Designing a minibinder against a MarR family regulator

The target is a DNA-binding transcriptional regulator of the MarR family.

Target sequence: MSRQDTPPGSSAAIGAALYGLATRAARRLPRDMSLTSAATLATLDRAGPRRITDLAAVEGVTQPAMTALVRVMEESGLVERRGDVSDKRVTLVCLTEAGASYVRTRRQAGVHAFERLIGQLTADEVEALVAALPALKHLAELESQDREGRKQGPGSRSAGSR

Starting binder sequence: GAQEEENRKMEALYAEGQAVFDRINKLAQKLEDEEIMDESYDLANALFRAMAQAPNYEKMKEAFEKLKAILKEVEARQ

In silico complex, binder last:
């Protein structure tokens, strides 16, 4: 009876753990810029130049809000705007060398913070995490593909309104 | 039009708020004041959210004024 008290709902349990860890871990990063700004820079580092509309969709914010955020980052020297060669009406947001350096430094700080927490785990717990690395990497790849590739298809009212 | 002008006002206020936040963050780091760093960080995120999902200039102004008050306090400690 007590040994059955949590038969998995493994997807839900894993999802809750990842979500809880990610949201708490964000508070441990350097507090020198907002989470949305940092996420936008990381997207540019991973995916290369992007339109403001694409960045706004990825971050789930309005286009005017992303425009304002990009302007601030441009004034800070972290990004720059370039015209799209194929369509002069299109502006692409690109990392500068300073922006790319900032992203790498911030990523390293985030990794270091996790290493400190992992150093508090037992050897068996670390071994279990190592064994899970291929799955975690695959999940990260699936998430990246979903965010970048998702344009809404025909007739899409959100089915997830519950 | 009126929508474009309102967008420009929000963009300007956001940029001013980020400048204030950057200054607070620099001073608070020198003072090693974690509470100020946490409070100003939360307000900077609130400022952006007030613009970003359900645009509300009055909520943006509220967050901005709180940031300015923190800056004044931190500057007085110099």
């Amino acid at each position: 009876m007590s040994r059955q008290d949590t038969p998995p709902g493994s997807s839900a349990a894993i999802g809750a753990a990842l979500y809880g860890l990610a949201t708490r871990a964000a508070r441990r990063l350097p507090r020198d810029m907002s989470l949305t700004s940092a996420a936008t820079l990381a997207t540019l580092d991973r995916a290369g130049p992007r339109r403001i509309t694409d960045l706004a969709a990825v971050e789930g914010v309005t286009q005017p809000a992303m425009t304002a955020l990009v302007r601030v980052m441009e004034e800070s020297g972290l990004v720059e705007r370039r015209g799209d060669v194929s369509d002069k009406r299109v502006t692409l947001v690109c990392l500068t060398e300073a922006g790319a350096s900032y992203v790498r430094t911030r990523r390293q700080a985030g990794v270091h913070a996790f290493e400190r927490l992992i150093g508090q785990l037992t050897a068996d717990e670390v071994e279990a995490l190592v064994a899970a690395l291929p799955a975690l990497k695959h999940l990260a790849e699936l998430e990246s593909q979903d965010r970048e590739g998702r344009k809404q298809g025909p007739g899409s009212r959100s089915a997830g309104s519950r | 039009g009126a929508q474009e002008e309102e967008n420009r006002k929000m963009e300007a206020l956001y940029a001013e708020g980020q400048a204030v936040f950057d200054r607070i963050n620099k001073l608070a780091q020198k003072l090693e004041d974690e509470e100020i760093m946490d409070e100003s960080y939360d307000l900077a995120n609130a400022l952006f959210r007030a613009m970003a999902q359900a645009p509300n200039y009055e909520k943006m102004k509220e967050a901005f004024e709180k940031l300015k008050a923190i800056l004044k306090e931190v500057e007085a400690r110099q």

Every structure here is a prediction, and every statement about binding is drawn from those predictions rather than from measurement.

Round 1. What happens if the binder takes two swaps in its first helix, E to F at position 11 and F to Y at position 21?

Result: Predicted binding is reduced, and the starting design remains the baseline. E11 lies against the target's A68 and forms a salt bridge with its R71, while F21 touches target D32. The variant cannot be placed reliably. Losing the charge pair is a plausible cause, but the two swaps are not separated.

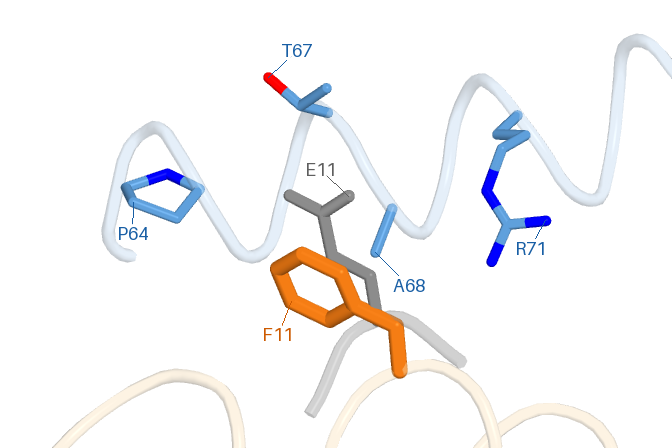
E to F at position 11, with the old side chain in gray, the new one in orange, and target residues P64, T67, A68 and R71 in blue. Only one of the repeated predictions is pictured each time, with dashes for its possible hydrogen bonds; the discussion ignores those that don't recur across predictions.

Round 2. On the second helix, how does the design fare with N to H at position 45 and A to M at position 52?

Result: Predicted binding is greatly reduced, and neither swap is kept. N45 rests on target S34. A52 sits against target V61 and hydrogen bonds to target T62 through its backbone. So close an approach may suit a small side chain, although the variant has no dependable pose in which to check this.

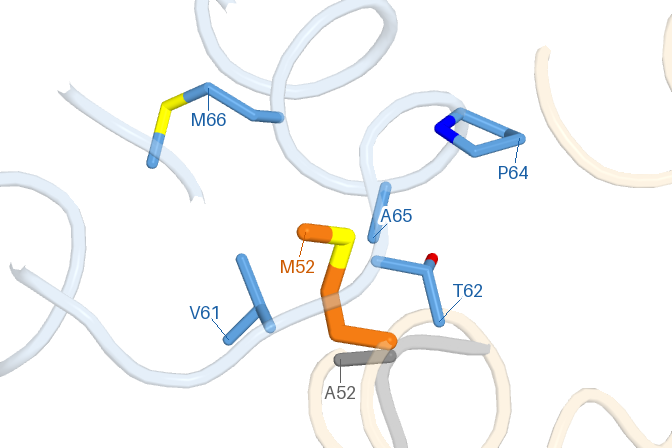
A to M at position 52, laid onto the earlier design's pose, near target V61, T62 and A65.

Round 3. What does a lone charge reversal do, E to K at position 11?

Result: It reduces predicted binding, so E11 stays. A positive lysine replaces the glutamate that pairs with the target's positive R71, and the binder's placement becomes uncertain. The likely reading is that this part of the target prefers an acidic partner.

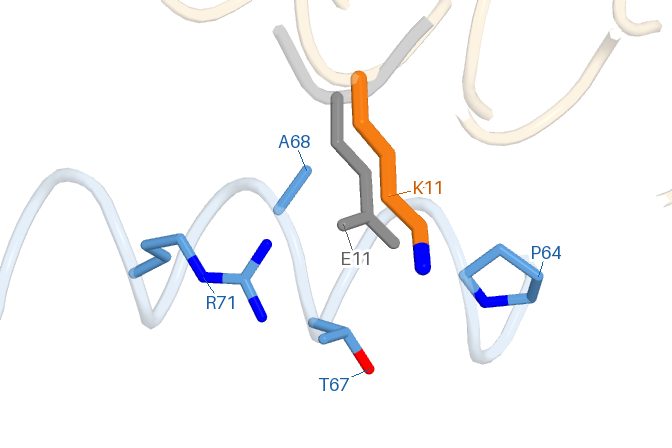
E to K at position 11, with target P64, T67, A68 and R71.

Round 4. Suppose an acid is shortened, with E to D at position 34. Does it matter?

Result: Predicted binding is essentially unchanged, and the baseline stands. E34, on the second helix, forms a salt bridge with target R31, whereas D34 keeps no consistent contact. This particular bridge seems to contribute little.

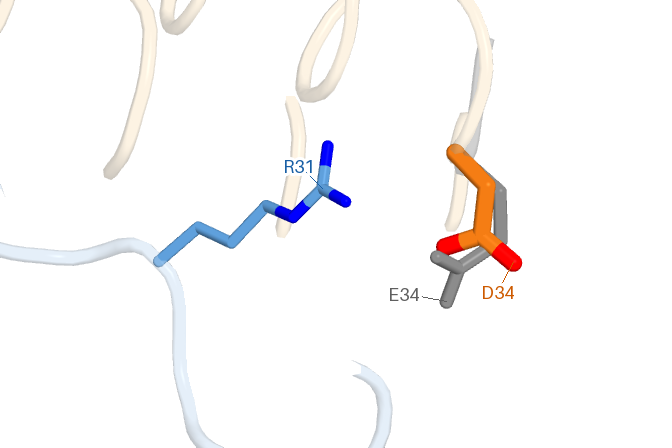
E to D at position 34, with target R31.

Round 5. What about E to W at position 11 together with Y to M at position 14?

Result: A large reduction in predicted binding rules out the pair. E11 gives up its charge pairing with target R71, and Y14 gives up the ring that covers target A68, L69 and V72. A broad ring plausibly suits that nonpolar patch, but without a trustworthy model of the variant, either loss could be responsible.

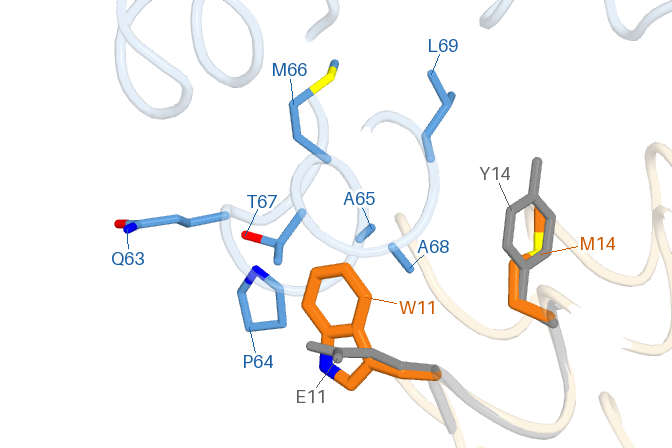
E to W at position 11 and Y to M at position 14, laid onto the earlier design's pose, beside target Q63 through L69.

Round 6. Does a larger side chain on the first helix, N to Y at position 25, make a difference?

Result: Predicted binding stays about level, and N25 is retained. The asparagine only grazes R31 and D32 in a target loop, while the tyrosine settles against both. More contact does not automatically bring better predicted binding.

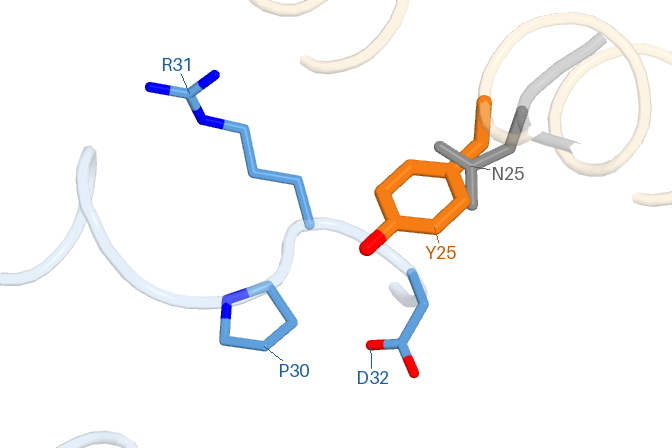
N to Y at position 25, with target P30, R31 and D32.

Round 7. What follows from Y to L at position 41 and F to L at position 48?

Result: Predicted binding is sharply reduced, and both swaps are dropped. From the second helix, Y41 spreads over target R31, M33, S34 and L35, and F48 over target T36, V61, A65 and L69. The variant finds no convincing placement. Leucine is nonpolar but smaller, so shrinking both rings together may remove too much of the packing in this pose.

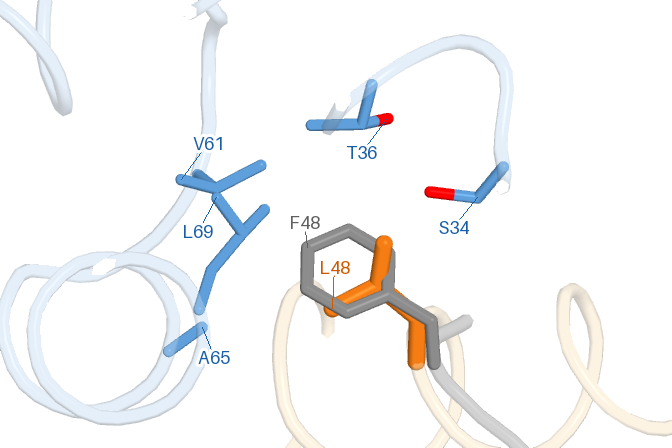
F to L at position 48, with target S34, T36, V61, A65 and L69.

Round 8. What if two acids go, through D to A at position 22 and E to G at position 34?

Result: There is no real change in predicted binding, and the baseline holds. D22 only brushes target D32, E34 pairs with target R31, and neither replacement stays in touch with the target. As in round 4, the bridge from position 34 looks dispensable.

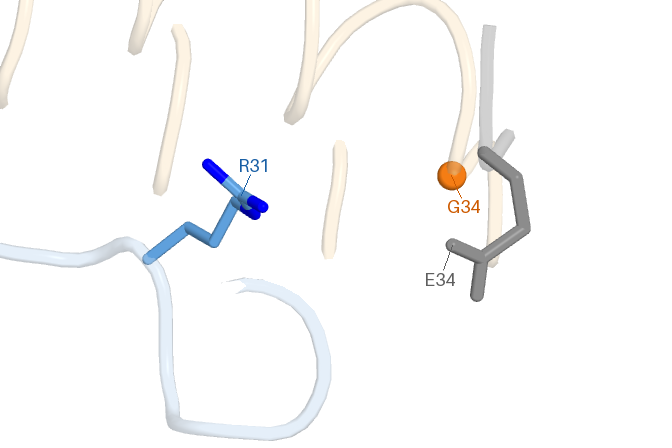
E to G at position 34, with target R31.

Round 9. How does the design respond to M to K at position 37 and N to Y at position 45?

Result: Predicted binding is greatly improved, and this becomes the baseline. M37 leans on target R31, which K37 hardly reaches. Where N45 meets target S34, Y45 lies against target L35 and hydrogen bonds to target T36, offering both a nonpolar face and a polar group.

The whole binder also shifts. Its M10 gains contact with target P64, and its E11 trades target A68 for P64 and T67, while its Y14 and Q18 leave target V72. The gain may come from either swap or from the new seating they produce together.

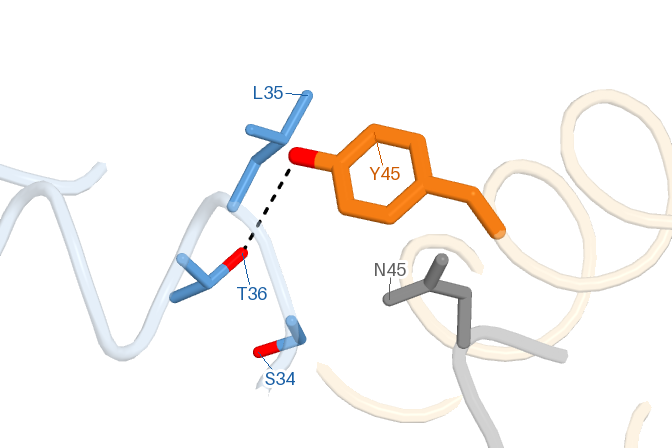
N to Y at position 45, with target S34, L35 and T36.

Round 10. From this baseline, what comes of F to W at position 21 and K to R at position 37?

Result: Predicted binding is heavily reduced, so F21 and K37 remain. F21 now rests on target S34, and K37 skims target R31. Both replacements keep their chemical class but add bulk, which might crowd this target loop. The variant's pose is too uncertain to confirm that.

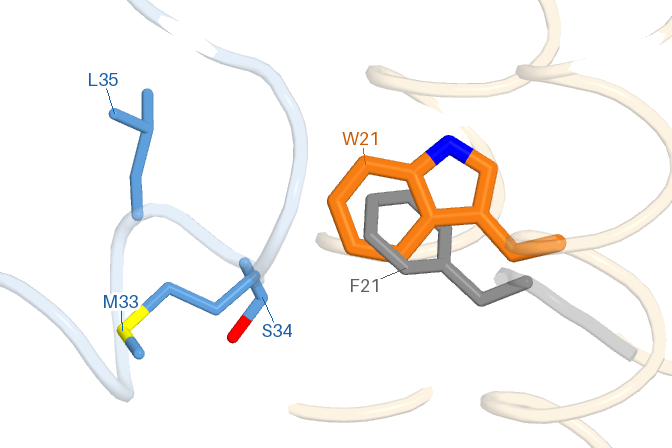
F to W at position 21, laid onto the earlier design's pose, with target M33, S34 and L35.

Round 11. And Y to F at position 41 with A to L at position 52?

Result: The pair greatly reduces predicted binding and is discarded. F41 touches target R31 as Y41 does. L52 keeps the contact with target V61 and the backbone hydrogen bonds with T62, and adds target T36, A65 and L69, while binder M10 loses target P64. These contacts do not readily explain so large a drop. As in round 2, position 52 grows, but again alongside another swap.

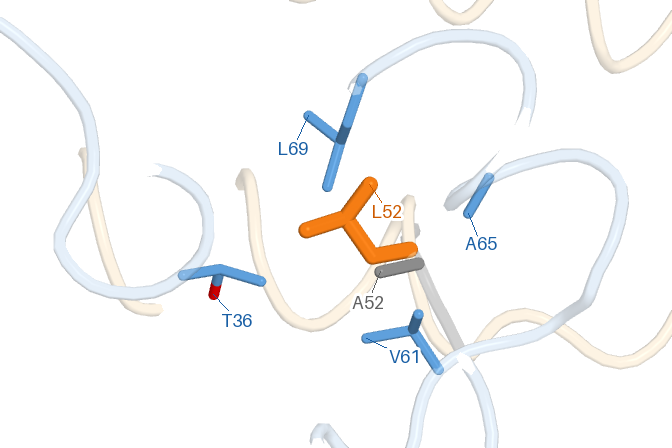
A to L at position 52, with target T36, V61, A65 and L69.

Round 12. Where do Q to H at position 29 and Y to N at position 45 lead?

Result: Predicted binding is much reduced, and the baseline is kept. H29 loses the faint contact Q29 has with target R31. N45 only grazes target S34 and L35, without the tyrosine's hydrogen bond to T36. The binder moves, bringing its F48 onto target T36, V61 and A65, while its M10, E11 and Y14 lose target P64, T67 and A65 respectively. That loosening of the first helix may be the cost, though it cannot be assigned to either swap.

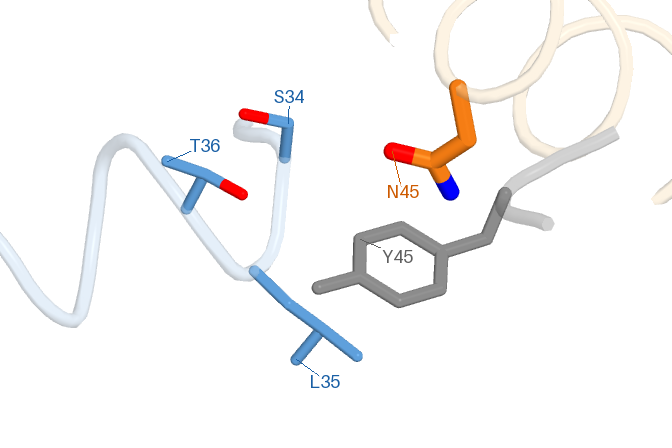
Y to N at position 45, with target S34, L35 and T36.

Round 13. What is the effect of E to A at position 11 and R to K at position 23?

Result: Predicted binding is reduced, and neither swap goes forward. E11 lies against target P64 and T67, whereas the short A11 scarcely reaches target P64 and A68. Position 23 has no lasting target contact with either side chain, which makes the lost glutamate the likelier cause.

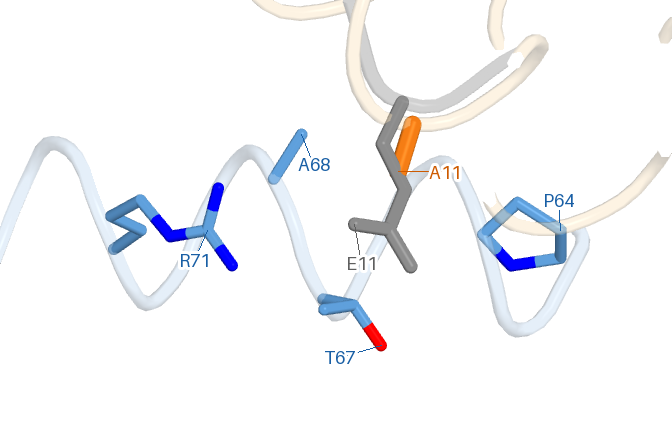
E to A at position 11, with target P64, T67, A68 and R71.

Round 14. How about K to Y at position 37 and Y to L at position 45?

Result: A steep reduction in predicted binding leaves the baseline in place. K37 has little contact with target R31, while Y45 engages target L35 and T36. Leucine has no side-chain group for hydrogen bonding, and a ring at position 37 may fit poorly. Both ideas are tentative, since the variant has no reliable pose.

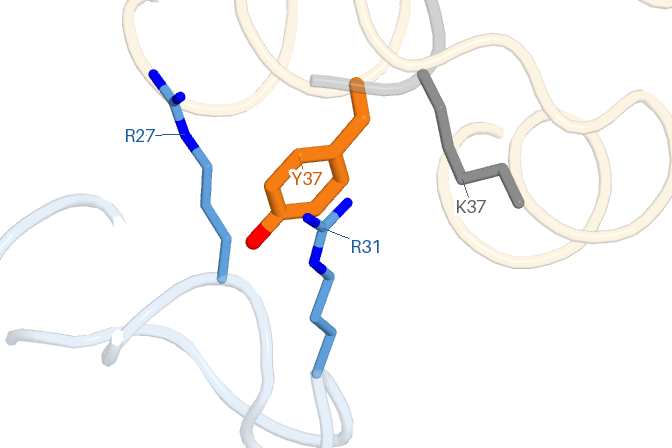
K to Y at position 37, laid onto the earlier design's pose, with target R27 and R31.

Round 15. What happens when charges are rearranged, with D to K at position 38 and Y to D at position 41?

Result: Predicted binding is greatly reduced, and the swaps are set aside. D38 lies against target R27 and forms a salt bridge with target R31, which Y41 also covers. No clear placement emerges for the variant. Lysine would be expected to repel those arginines, and aspartate at position 41 offers little nonpolar surface.

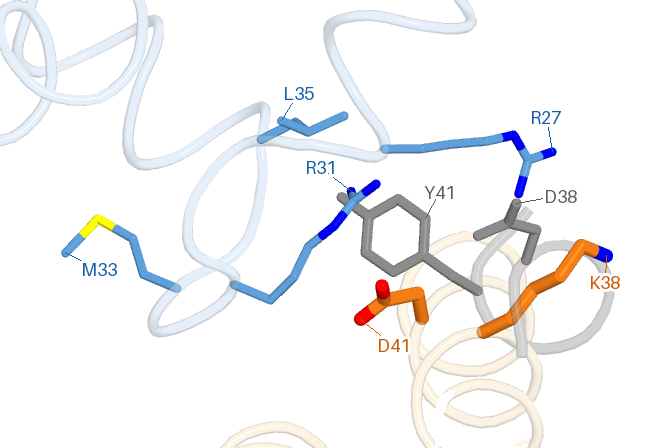
D to K at position 38 and Y to D at position 41, with target R27, R31, M33 and L35.

Round 16. What do D to E at position 42 and F to L at position 48 bring?

Result: Predicted binding is improved, and both swaps enter the baseline. E42 keeps the salt bridge that D42 makes with target R27. F48 by now rests only on target S34, which L48 touches lightly, and binder Y45 gains contact with that serine. The longer acid may reach its partner more comfortably, or the smaller leucine may leave room for Y45. Neither is tested alone.

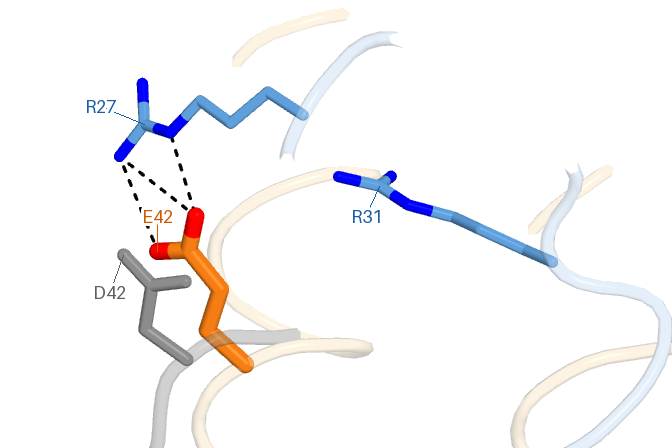
D to E at position 42, with target R27 and R31.

Round 17. What does Y to N at position 45 do by itself?

Result: It improves predicted binding and is carried forward. Y45 touches target S34 and L35 and hydrogen bonds to T36. N45 stays against target L35 and hydrogen bonds to its backbone, while binder F21 gains target M33. The compact amide seems to suit this arrangement. The same swap accompanies a large loss in round 12, but there position 29 also changes, and positions 42 and 48 differ.

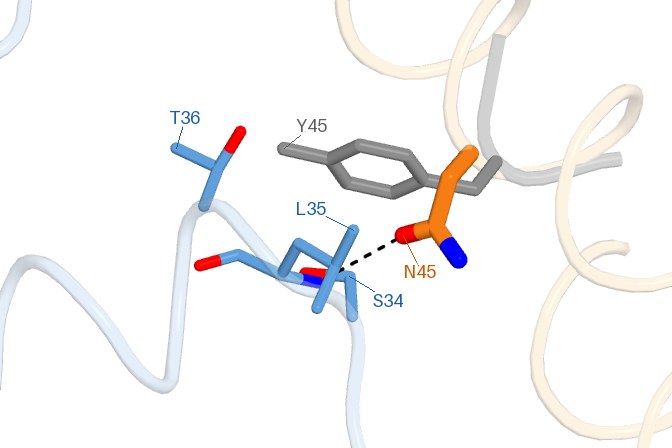
Y to N at position 45, beside target S34, L35 and T36.

Round 18. What does Y to L at position 41 do on its own?

Result: Predicted binding is about the same, and Y41 stays. Leucine lies against target R31 as tyrosine does, suggesting that nonpolar surface is enough here. The loss in round 7 may therefore reflect the earlier pose or the accompanying swap at position 48.

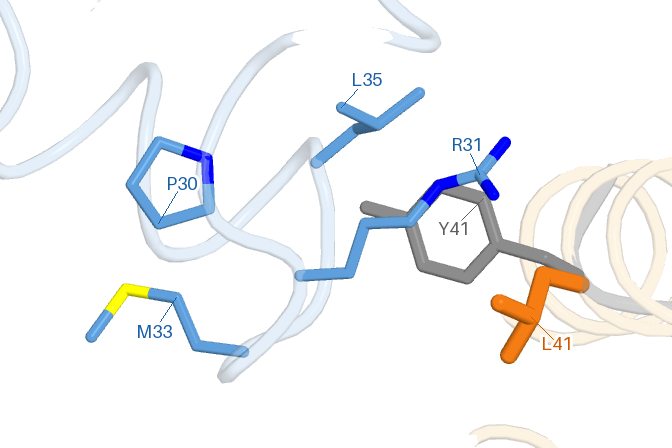
Y to L at position 41, with target P30, R31, M33 and L35.

The best design overall comes from round 17, with predicted binding greatly improved over the start. It carries M to K at position 37, D to E at position 42 and F to L at position 48, while position 45 has returned to N.

Final sequence: GAQEEENRKMEALYAEGQAVFDRINKLAQKLEDEEIKDESYELANALLRAMAQAPNYEKMKEAFEKLKAILKEVEARQ

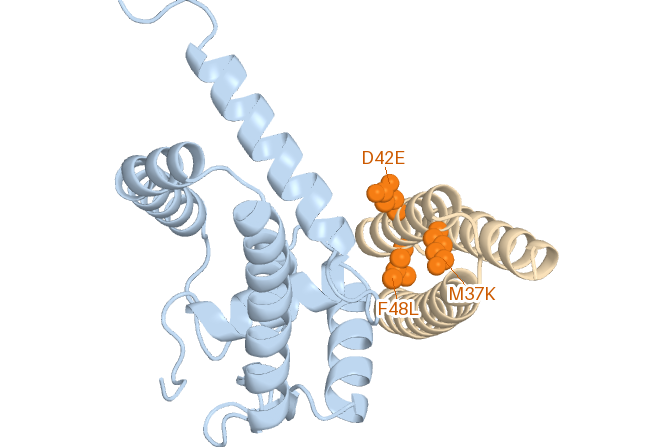
The whole final complex, with the target in pale blue, the binder in pale orange, and side chains that differ from the start as orange spheres.

So what does this target want from a binder? The predictions favor acids facing its arginines. In the confidently modelled final interface, binder E11 pairs with target R71, binder D38 with R27 and R31, and binder E42 with R27. They also favor nonpolar packing, with binder Y14 over target A65, A68 and L69, binder F21 on target M33 and S34, and tyrosine or leucine at position 41 against target R31.

Small residues make the close approaches: binder N45 bonds to the backbone of target L35, and binder A52 to that of target T62. The preferred residue at position 45 appears to depend on its surroundings. Binder K37 and L48 belong to the favored combination, though neither has a demonstrated benefit alone.

The predictions are indifferent to an acid at binder position 34 or a ring at 25, and they disfavor replacing E11. On the weaker evidence of paired swaps, they also argue against enlarging positions 21 or 52, removing the ring at 14, and placing a positive charge at 38 or an acid at 41.